Target, ribonuclease P protein subunit p29 from Phlebotominae: MSSKHFICQRKGVSLDDAEMLHDLWSQYAEGFLKQHNINEDNVKSRSDLKDIVQKMELIGAKIEIKKAKCSSIVGTRGIIIMDSKNMLTLVNLAGRVIHLPKIDCVFEMSIGNLTLLVFGKFLTMRIADRCVKTYKNVLSHEL

Starting nanobody, numbered sequentially along the chain: QVQLVESGGGLVQPGRSLRLSCAASGYTFSDFVMAWYRQAPGKQRELVASIVSERLKGYADSVKGRFTISRDNGKNTVYLQMNSLKPEDTAVYYCNVLFDDYWGQGTQVTVSS

Predicted starting complex, target first:
């Protein structure tokens, strides 16, 4: 029986488990884009891309932090393991847990051959509450 | 306090099915990635299945197509449906939040003639 389950309080996690989660997410993410007819040829012309991506499950995504209030974490790569209203929790390449406030960050997220630039301030809702509101984000030109 | 209780294990013949249950109290499962692990005698604990959401589930290659993970958030319960059981599936099965390092006693599954 377990009495504690607060991942965000832990210093490190299994990289093998994180990579397995990422592999699962990658299959999901590619299928998600295909379901919405998003591909290399049309991604930059899709006016609905932001709305579609804001509804994506982010747990398991591999990201690279491109901007953050704390400049020491810029360039950090990690796998998202928790996605709360105001915070993302990542495990980095060394297996360390990093907490990233959404409000001030910009990160890259790769899905197959596409790279999305995601603005964290537009993800400050739980995924169940994310819809067509708060559209000030800019997605990657390389989508 | 948060507690996870596994149940549904037993002794079964090869080719039969079992359904494992994992009930939680003290928090809501929907915020966490839930997983089933197993540990056979003399082997390391391995991830068997994980569920992030209804549309995002993962399985180890050794159980893909035979096992199904599901979640009922209204009952705060995670299930593992295990079909076409093989002797190689014999293990203690544990439910947990993915990446949690605290483990309960689990539930024993034994597949034997």
């Amino acid at each position: 029986m377990s009495s504690k389950h607060f991942i965000c309080q832990r210093k490190g996690v299994s990289l093998d488990d994180a990579e397995m989660l990422h592999d699962l997410w990658s299959q999901y993410a590619e299928g998600f884009l295909k379901q919405h007819n998003i591909n290399e040829d049309n991604v930059k012309s899709r006016s609905d891309l932001k709305d579609i991506v804001q509804k994506m499950e982010l747990i398991g995504a591999k990201i690279e932090i491109k901007k953050a209030k704390c400049s020491s974490i810029v360039g950090t790569r990690g796998i998202i393991i928790m996605d709360s209203k105001n915070m993302l929790t990542l495990v980095n390449l060394a297996g360390r847990v990093i907490h990233l406030p959404k409000i001030d960050c910009v990160f890259e997220m790769s899905i197959g051959n596409l790279t999305l630039l995601v603005f964290g301030k537009f993800l400050t809702m739980r995924i169940a509450d994310r819809c067509v509101k708060t559209y000030k984000n800019v997605l990657s030109h390389e989508l | 306090q948060v507690q996870l209780v596994e149940s549904g294990g037993g002794l079964v013949q090869p080719g039969r099915s079992l359904r494992l249950s994992c009930a939680a109290s003290g928090y809501t499962f929907s915020d966490f990635v839930m997983a089933w692990y197993r540990q056979a005698p003399g082997k390391q604990r391995e991830l068997v299945a994980s569920i992030v959401s209804e549309r995002l589930k993962g399985y180890a290659d050794s159980v893909k197509g035979r096992f199904t993970i599901s979640r009922d958030n209204g009952k705060n319960t995670v299930y593992l449906q295990m079909n076409s059981l093989k002797p190689e599936d014999t293990a203690v099965y544990y439910c947990n939040v993915l990446f949690d390092d605290y483990w309960g006693q689990g539930t024993q599954v034994t597949v034997s003639s």

All structures were modeled, and every effect on binding is a prediction rather than a measurement.

## Candidate 1: position 32

F32→Y, in the nanobody's CDR1, left predicted binding essentially unchanged. Tyrosine lay against target M82 as phenylalanine had, and its hydroxyl found no steady hydrogen-bond partner. Elsewhere, binder F99 lost contact with target I7. The starting design remained the incumbent.

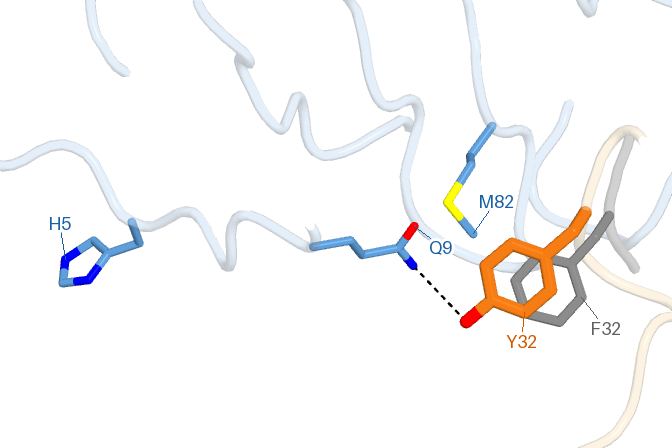
F32→Y is shown with the old side chain in gray, the new one in orange, and target residues H5, Q9 and M82 in blue. Dashes in these pictures mark polar contacts in a single prediction; the text counts only contacts that most of the models share.

## Candidate 2: position 50

S50→L, in CDR2, was predicted to strengthen binding. The small, polar serine had only grazed L24, a helical residue of the target, whereas leucine packed against it. The gain probably came from matching one nonpolar side chain with another long enough to reach it. This candidate became the incumbent.

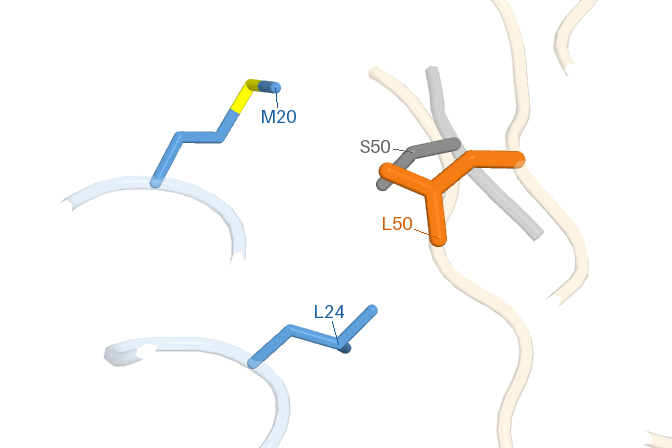
S50→L is shown beside target M20 and L24.

## Candidate 3: position 101

With D101→N in CDR3, the design performed on a par with the incumbent in silico. Removing the charge broke a salt bridge to target R10, and asparagine made no lasting contact in its place. A salt bridge between binder D31 and target R126 appeared and may have compensated. The substitution was not kept.

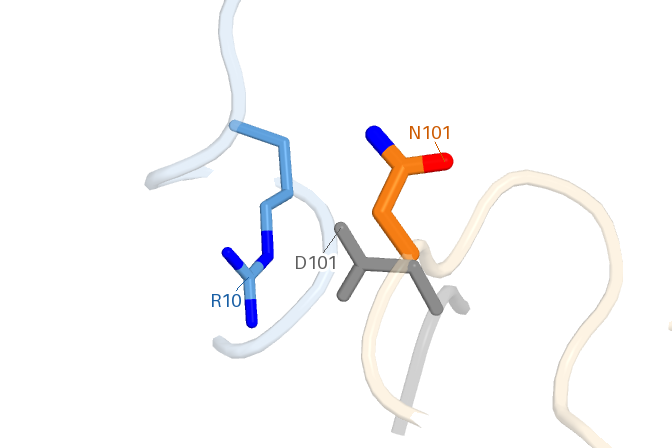
D101→N is shown with target R10.

## Candidate 4: position 27

Y27→D, in CDR1, made no appreciable difference to predicted binding. Tyrosine had rested against F6 in a target loop, while the short, charged aspartate had no stable partner. That aromatic contact therefore seemed to contribute little in this design. The incumbent was retained.

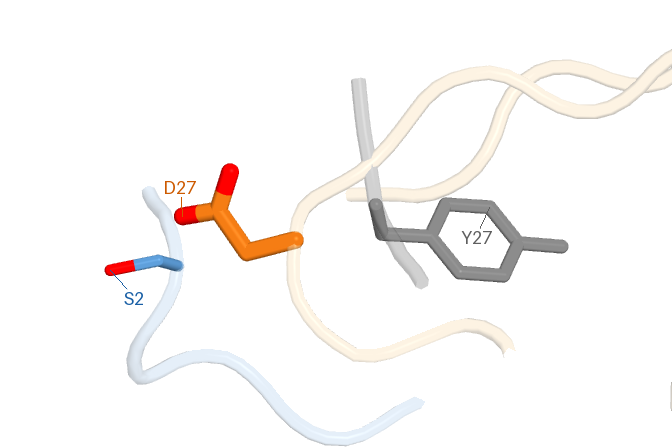
Y27→D is shown near target S2, with the old binder superimposed on the new pose.

## Candidate 5: position 56

The CDR2 substitution L56→F matched the incumbent in silico and was not adopted. Leucine had contacted target L24, Y28 and E57, and phenylalanine kept these partners and added W25. This largely hydrophobic, helical patch apparently had room for an aromatic ring but did not reward the extra bulk.

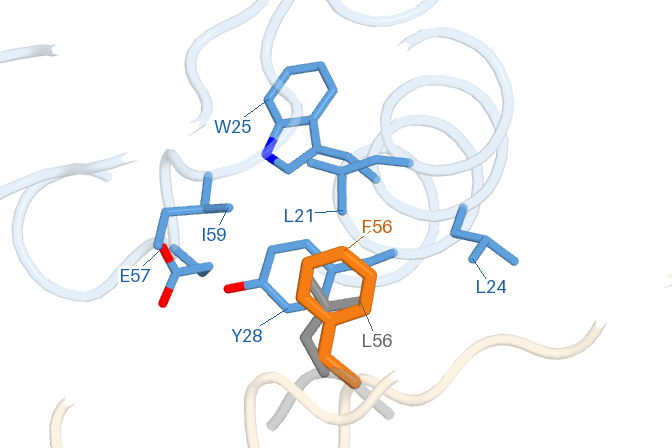
L56→F is shown among target L21, L24, W25, Y28, E57 and I59.

## Candidate 6: position 55

R55→D, a charge reversal in CDR2, was predicted to neither strengthen nor weaken binding. Arginine had only brushed the target's Y28, F32 and K55, and aspartate kept just a marginal contact with Y28. Although a negative charge might be expected to suit a nearby lysine, the position was probably too loosely engaged to benefit. The incumbent stood.

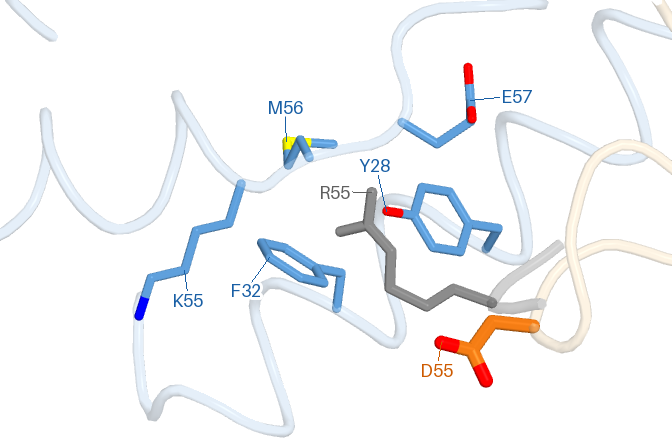
R55→D is shown with the target's Y28, F32, K55, M56 and E57.

## Candidate 7: position 55

R55→M left the design level with the incumbent in silico. Methionine, like aspartate, merely skimmed target Y28. New contacts elsewhere, from binder F32 to target S3 and from binder L50 to target M20, brought no net benefit. With positive, negative and neutral side chains performing alike, position 55 appeared permissive, and arginine stayed.

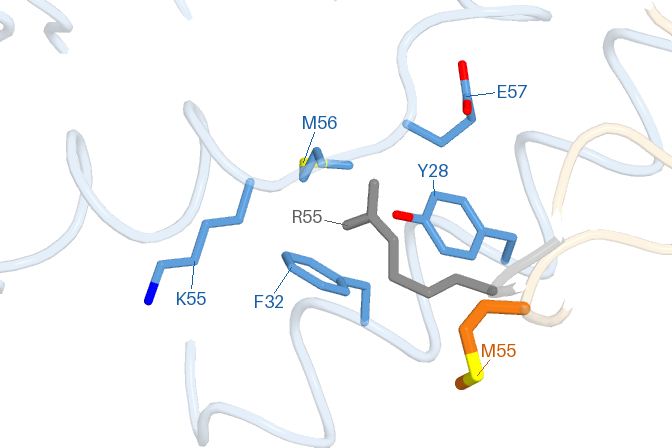
R55→M is shown beside the target's Y28, F32, K55, M56 and E57.

## Candidate 8: position 56

The L56→H candidate underperformed the incumbent in silico and was dropped. Histidine kept leucine's contacts with target L24, Y28 and E57 and added W25, just as phenylalanine had, so the contacts alone did not explain the decline. Polarity was a plausible cause, because burying an imidazole against nonpolar side chains sacrifices hydrogen bonds to water, a cost that leucine and phenylalanine avoid.

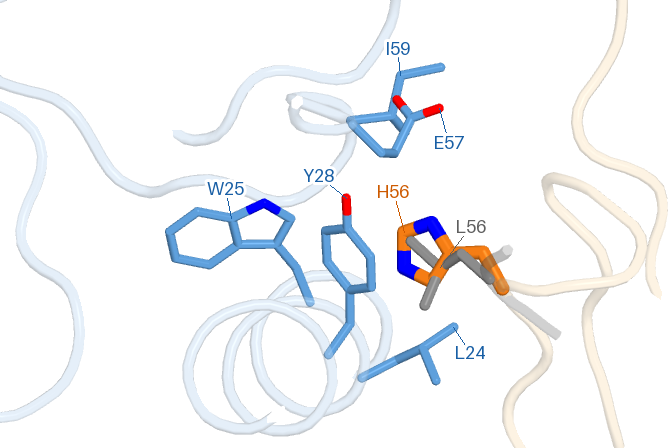
L56→H is shown among target L24, W25, Y28, E57 and I59.

## Candidate 9: position 26

Predicted binding held steady with G26→R in CDR1. Neither glycine nor arginine engaged the target consistently, which suggested that the added length and charge lay outside the working interface. The substitution was not carried forward.

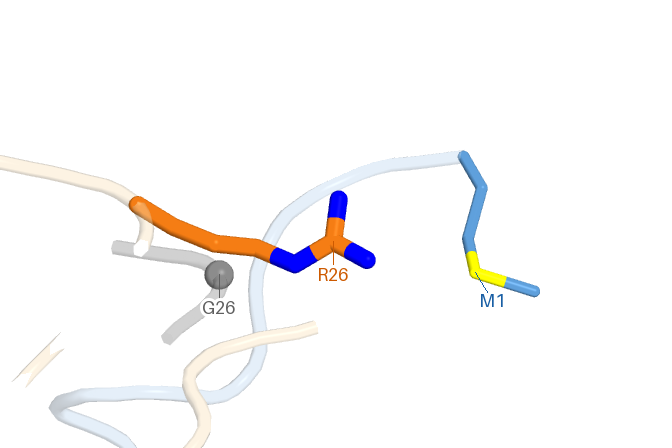
G26→R is shown with target M1.

## Candidate 10: position 98

L98→M, in CDR3, was predicted to strengthen binding substantially. Leucine had made only glancing contact with target I7 and M20, whereas methionine settled against the target's helical D17.

CDR1 contacts changed as well. Binder D31 gained a backbone-to-backbone hydrogen bond with D83 in a target strand and came to rest against target S84, while binder V33 exchanged target I59 for L21. The flexible, unbranched methionine may have let the nanobody seat more favorably, which would make part of the benefit indirect. The new incumbent carried S50→L + L98→M.

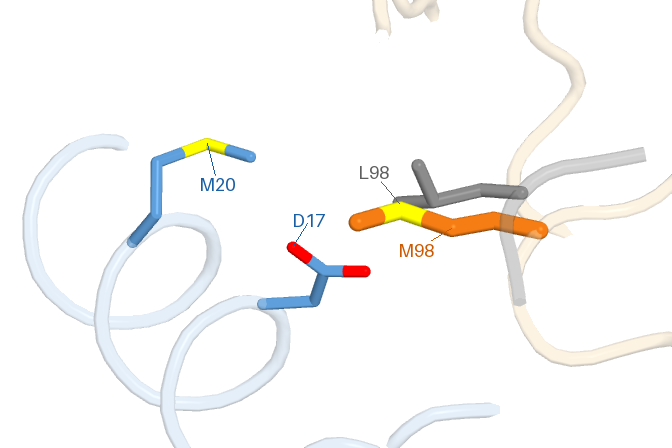
L98→M is shown beside target D17 and M20.

## Candidate 11: position 33

V33→W, in CDR1, was predicted to weaken binding sharply. Valine had contacted target L21. The much larger tryptophan also reached target Q9, I59 and I81 and made a backbone hydrogen bond with Q9, but the nanobody shifted on the target.

In the altered pose, target E57 gained a hydrogen bond with binder S53, a salt bridge with binder R55 and contact with binder L56. However, binder D31 lost its backbone bond to target D83 and its contact with S84, and binder F32 left target M82. The indole was probably too large for the original arrangement, and the new contacts did not make up for those it displaced. Valine was retained.

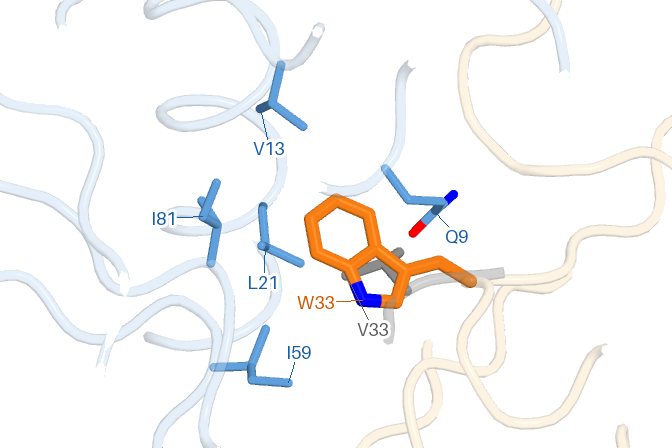
V33→W is shown among target Q9, V13, L21, I59 and I81.

## Candidate 12: position 32

With F32→W, the nanobody underperformed in silico. Tryptophan preserved phenylalanine's contacts with target I7 and M82 and extended to F6. At the same time, the backbone bond from binder D31 to target D83 disappeared, as did the contact of binder V33 with target L21. The larger ring appeared to gain its extra partner at the expense of its CDR1 neighbors, and the incumbent was kept.

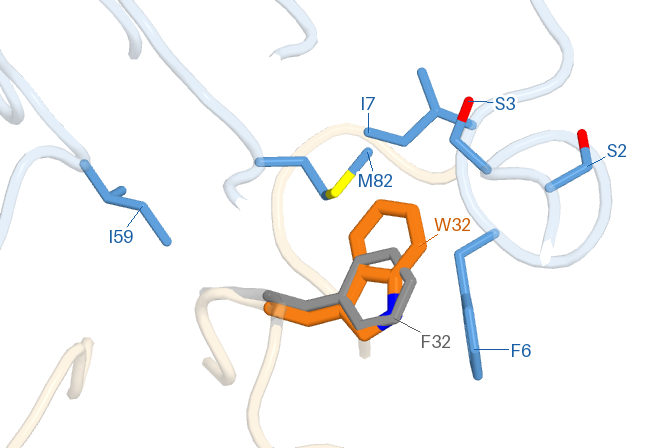
F32→W is shown with target residues including F6, I7, I59 and M82.

## Candidate 13: positions 31, 56 and 99

D31→Y + L56→E + F99→W underperformed the incumbent by a wide margin in silico and was discarded. The candidate could not be placed reliably on the target, so its contacts were unknown.

In the incumbent, binder D31 had lain along target M82, D83 and S84, with its backbone bonded to D83. Binder L56 had covered target L24, W25 and Y28, and binder F99 had nestled among target V13, D17, A18, L21 and I81. Glutamate may have brought charge into a hydrophobic patch, and either larger aromatic residue may have crowded its site. None was tested alone, so the loss could not be assigned to any one of them.

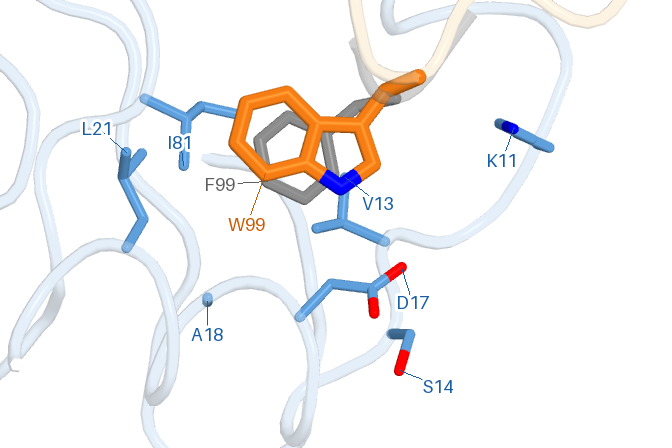
F99→W is shown with target K11, V13, S14, D17, A18, L21 and I81.

## Candidate 14: position 32

F32→M was predicted to weaken binding and was not kept. Of phenylalanine's two target partners, methionine held M82 but gave up I7. Binder D31 also lost its backbone bond to target D83 and its contact with S84, and binder V33 parted from target L21. Together with the tyrosine and tryptophan results, this suggested that a six-membered aromatic ring supported CDR1 better than either a flexible chain or a larger double ring.

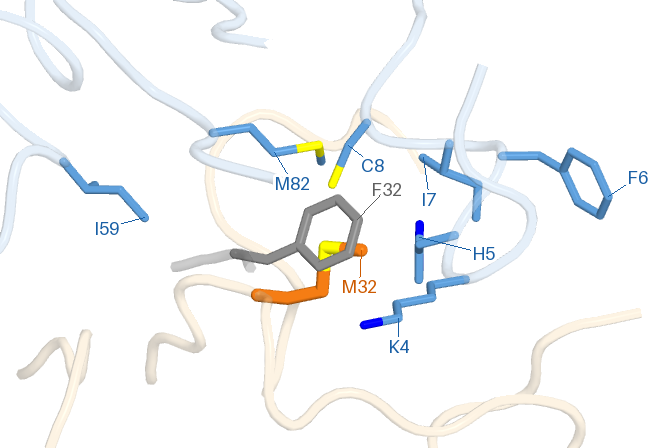
F32→M is shown with target residues including F6, I7, I59 and M82.

## Candidate 15: positions 27, 32 and 56

Y27→F + F32→Y + L56→I outperformed the incumbent in silico and replaced it. All three substitutions were conservative. Binder F27 still lay against target F6, and binder Y32 kept target I7 and M82. Binder I56 retained target L24, W25 and Y28 and added E57, which leucine had also reached in earlier designs.

These small differences did not clearly explain the gain, although subtly better packing was possible. F32→Y had been neutral in the starting design and the other two were never tested alone, so no single substitution could be credited.

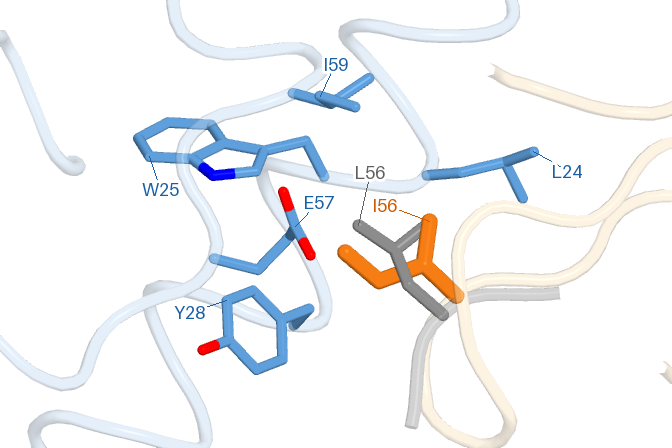
L56→I is shown among target L24, W25, Y28, E57 and I59.

## The resulting design

Candidate 15 was the best design overall. It carried Y27→F + F32→Y + S50→L + L56→I + L98→M, had a confidently modeled interface, and was predicted to bind far more strongly than the starting nanobody.

Final sequence: QVQLVESGGGLVQPGRSLRLSCAASGFTFSDYVMAWYRQAPGKQRELVALIVSERIKGYADSVKGRFTISRDNGKNTVYLQMNSLKPEDTAVYYCNVMFDDYWGQGTQVTVSS

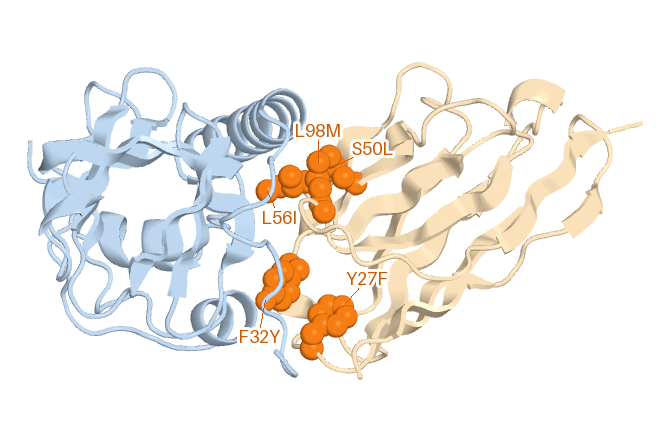
The whole final complex is shown with the target in pale blue, the nanobody in pale orange, and side chains that differ from the start as orange spheres.

## What the predictions favored

The predictions favored well-fitted hydrophobic side chains across the target's helical surface. These were leucine at binder position 50 against target M20 and L24, and a nonpolar residue such as isoleucine at binder position 56 against target L24, W25 and Y28. Binder L47 added contact with target M20, and binder V52 with target E57 and I59. In CDR3, methionine was strongly preferred to leucine at position 98, beside target D17. Binder F99 spanned target I7, V13, D17, A18, L21 and I81, although its contribution was never isolated.

In CDR1, the models favored phenylalanine or tyrosine at position 32 against target I7 and M82, a compact valine at position 33 against target L21, and a backbone hydrogen bond from binder D31 to target D83. That bond appeared with the largest predicted gain, and each candidate seen to lose it underperformed. Binder positions 26, 27, 55 and 101 tolerated changes of charge with little effect.

The changes to avoid, according to these predictions, were tryptophan at binder position 32 or 33, methionine at 32 and a polar side chain at 56. Additional contacts were no advantage when they came at the cost of CDR1's fit against the target strand.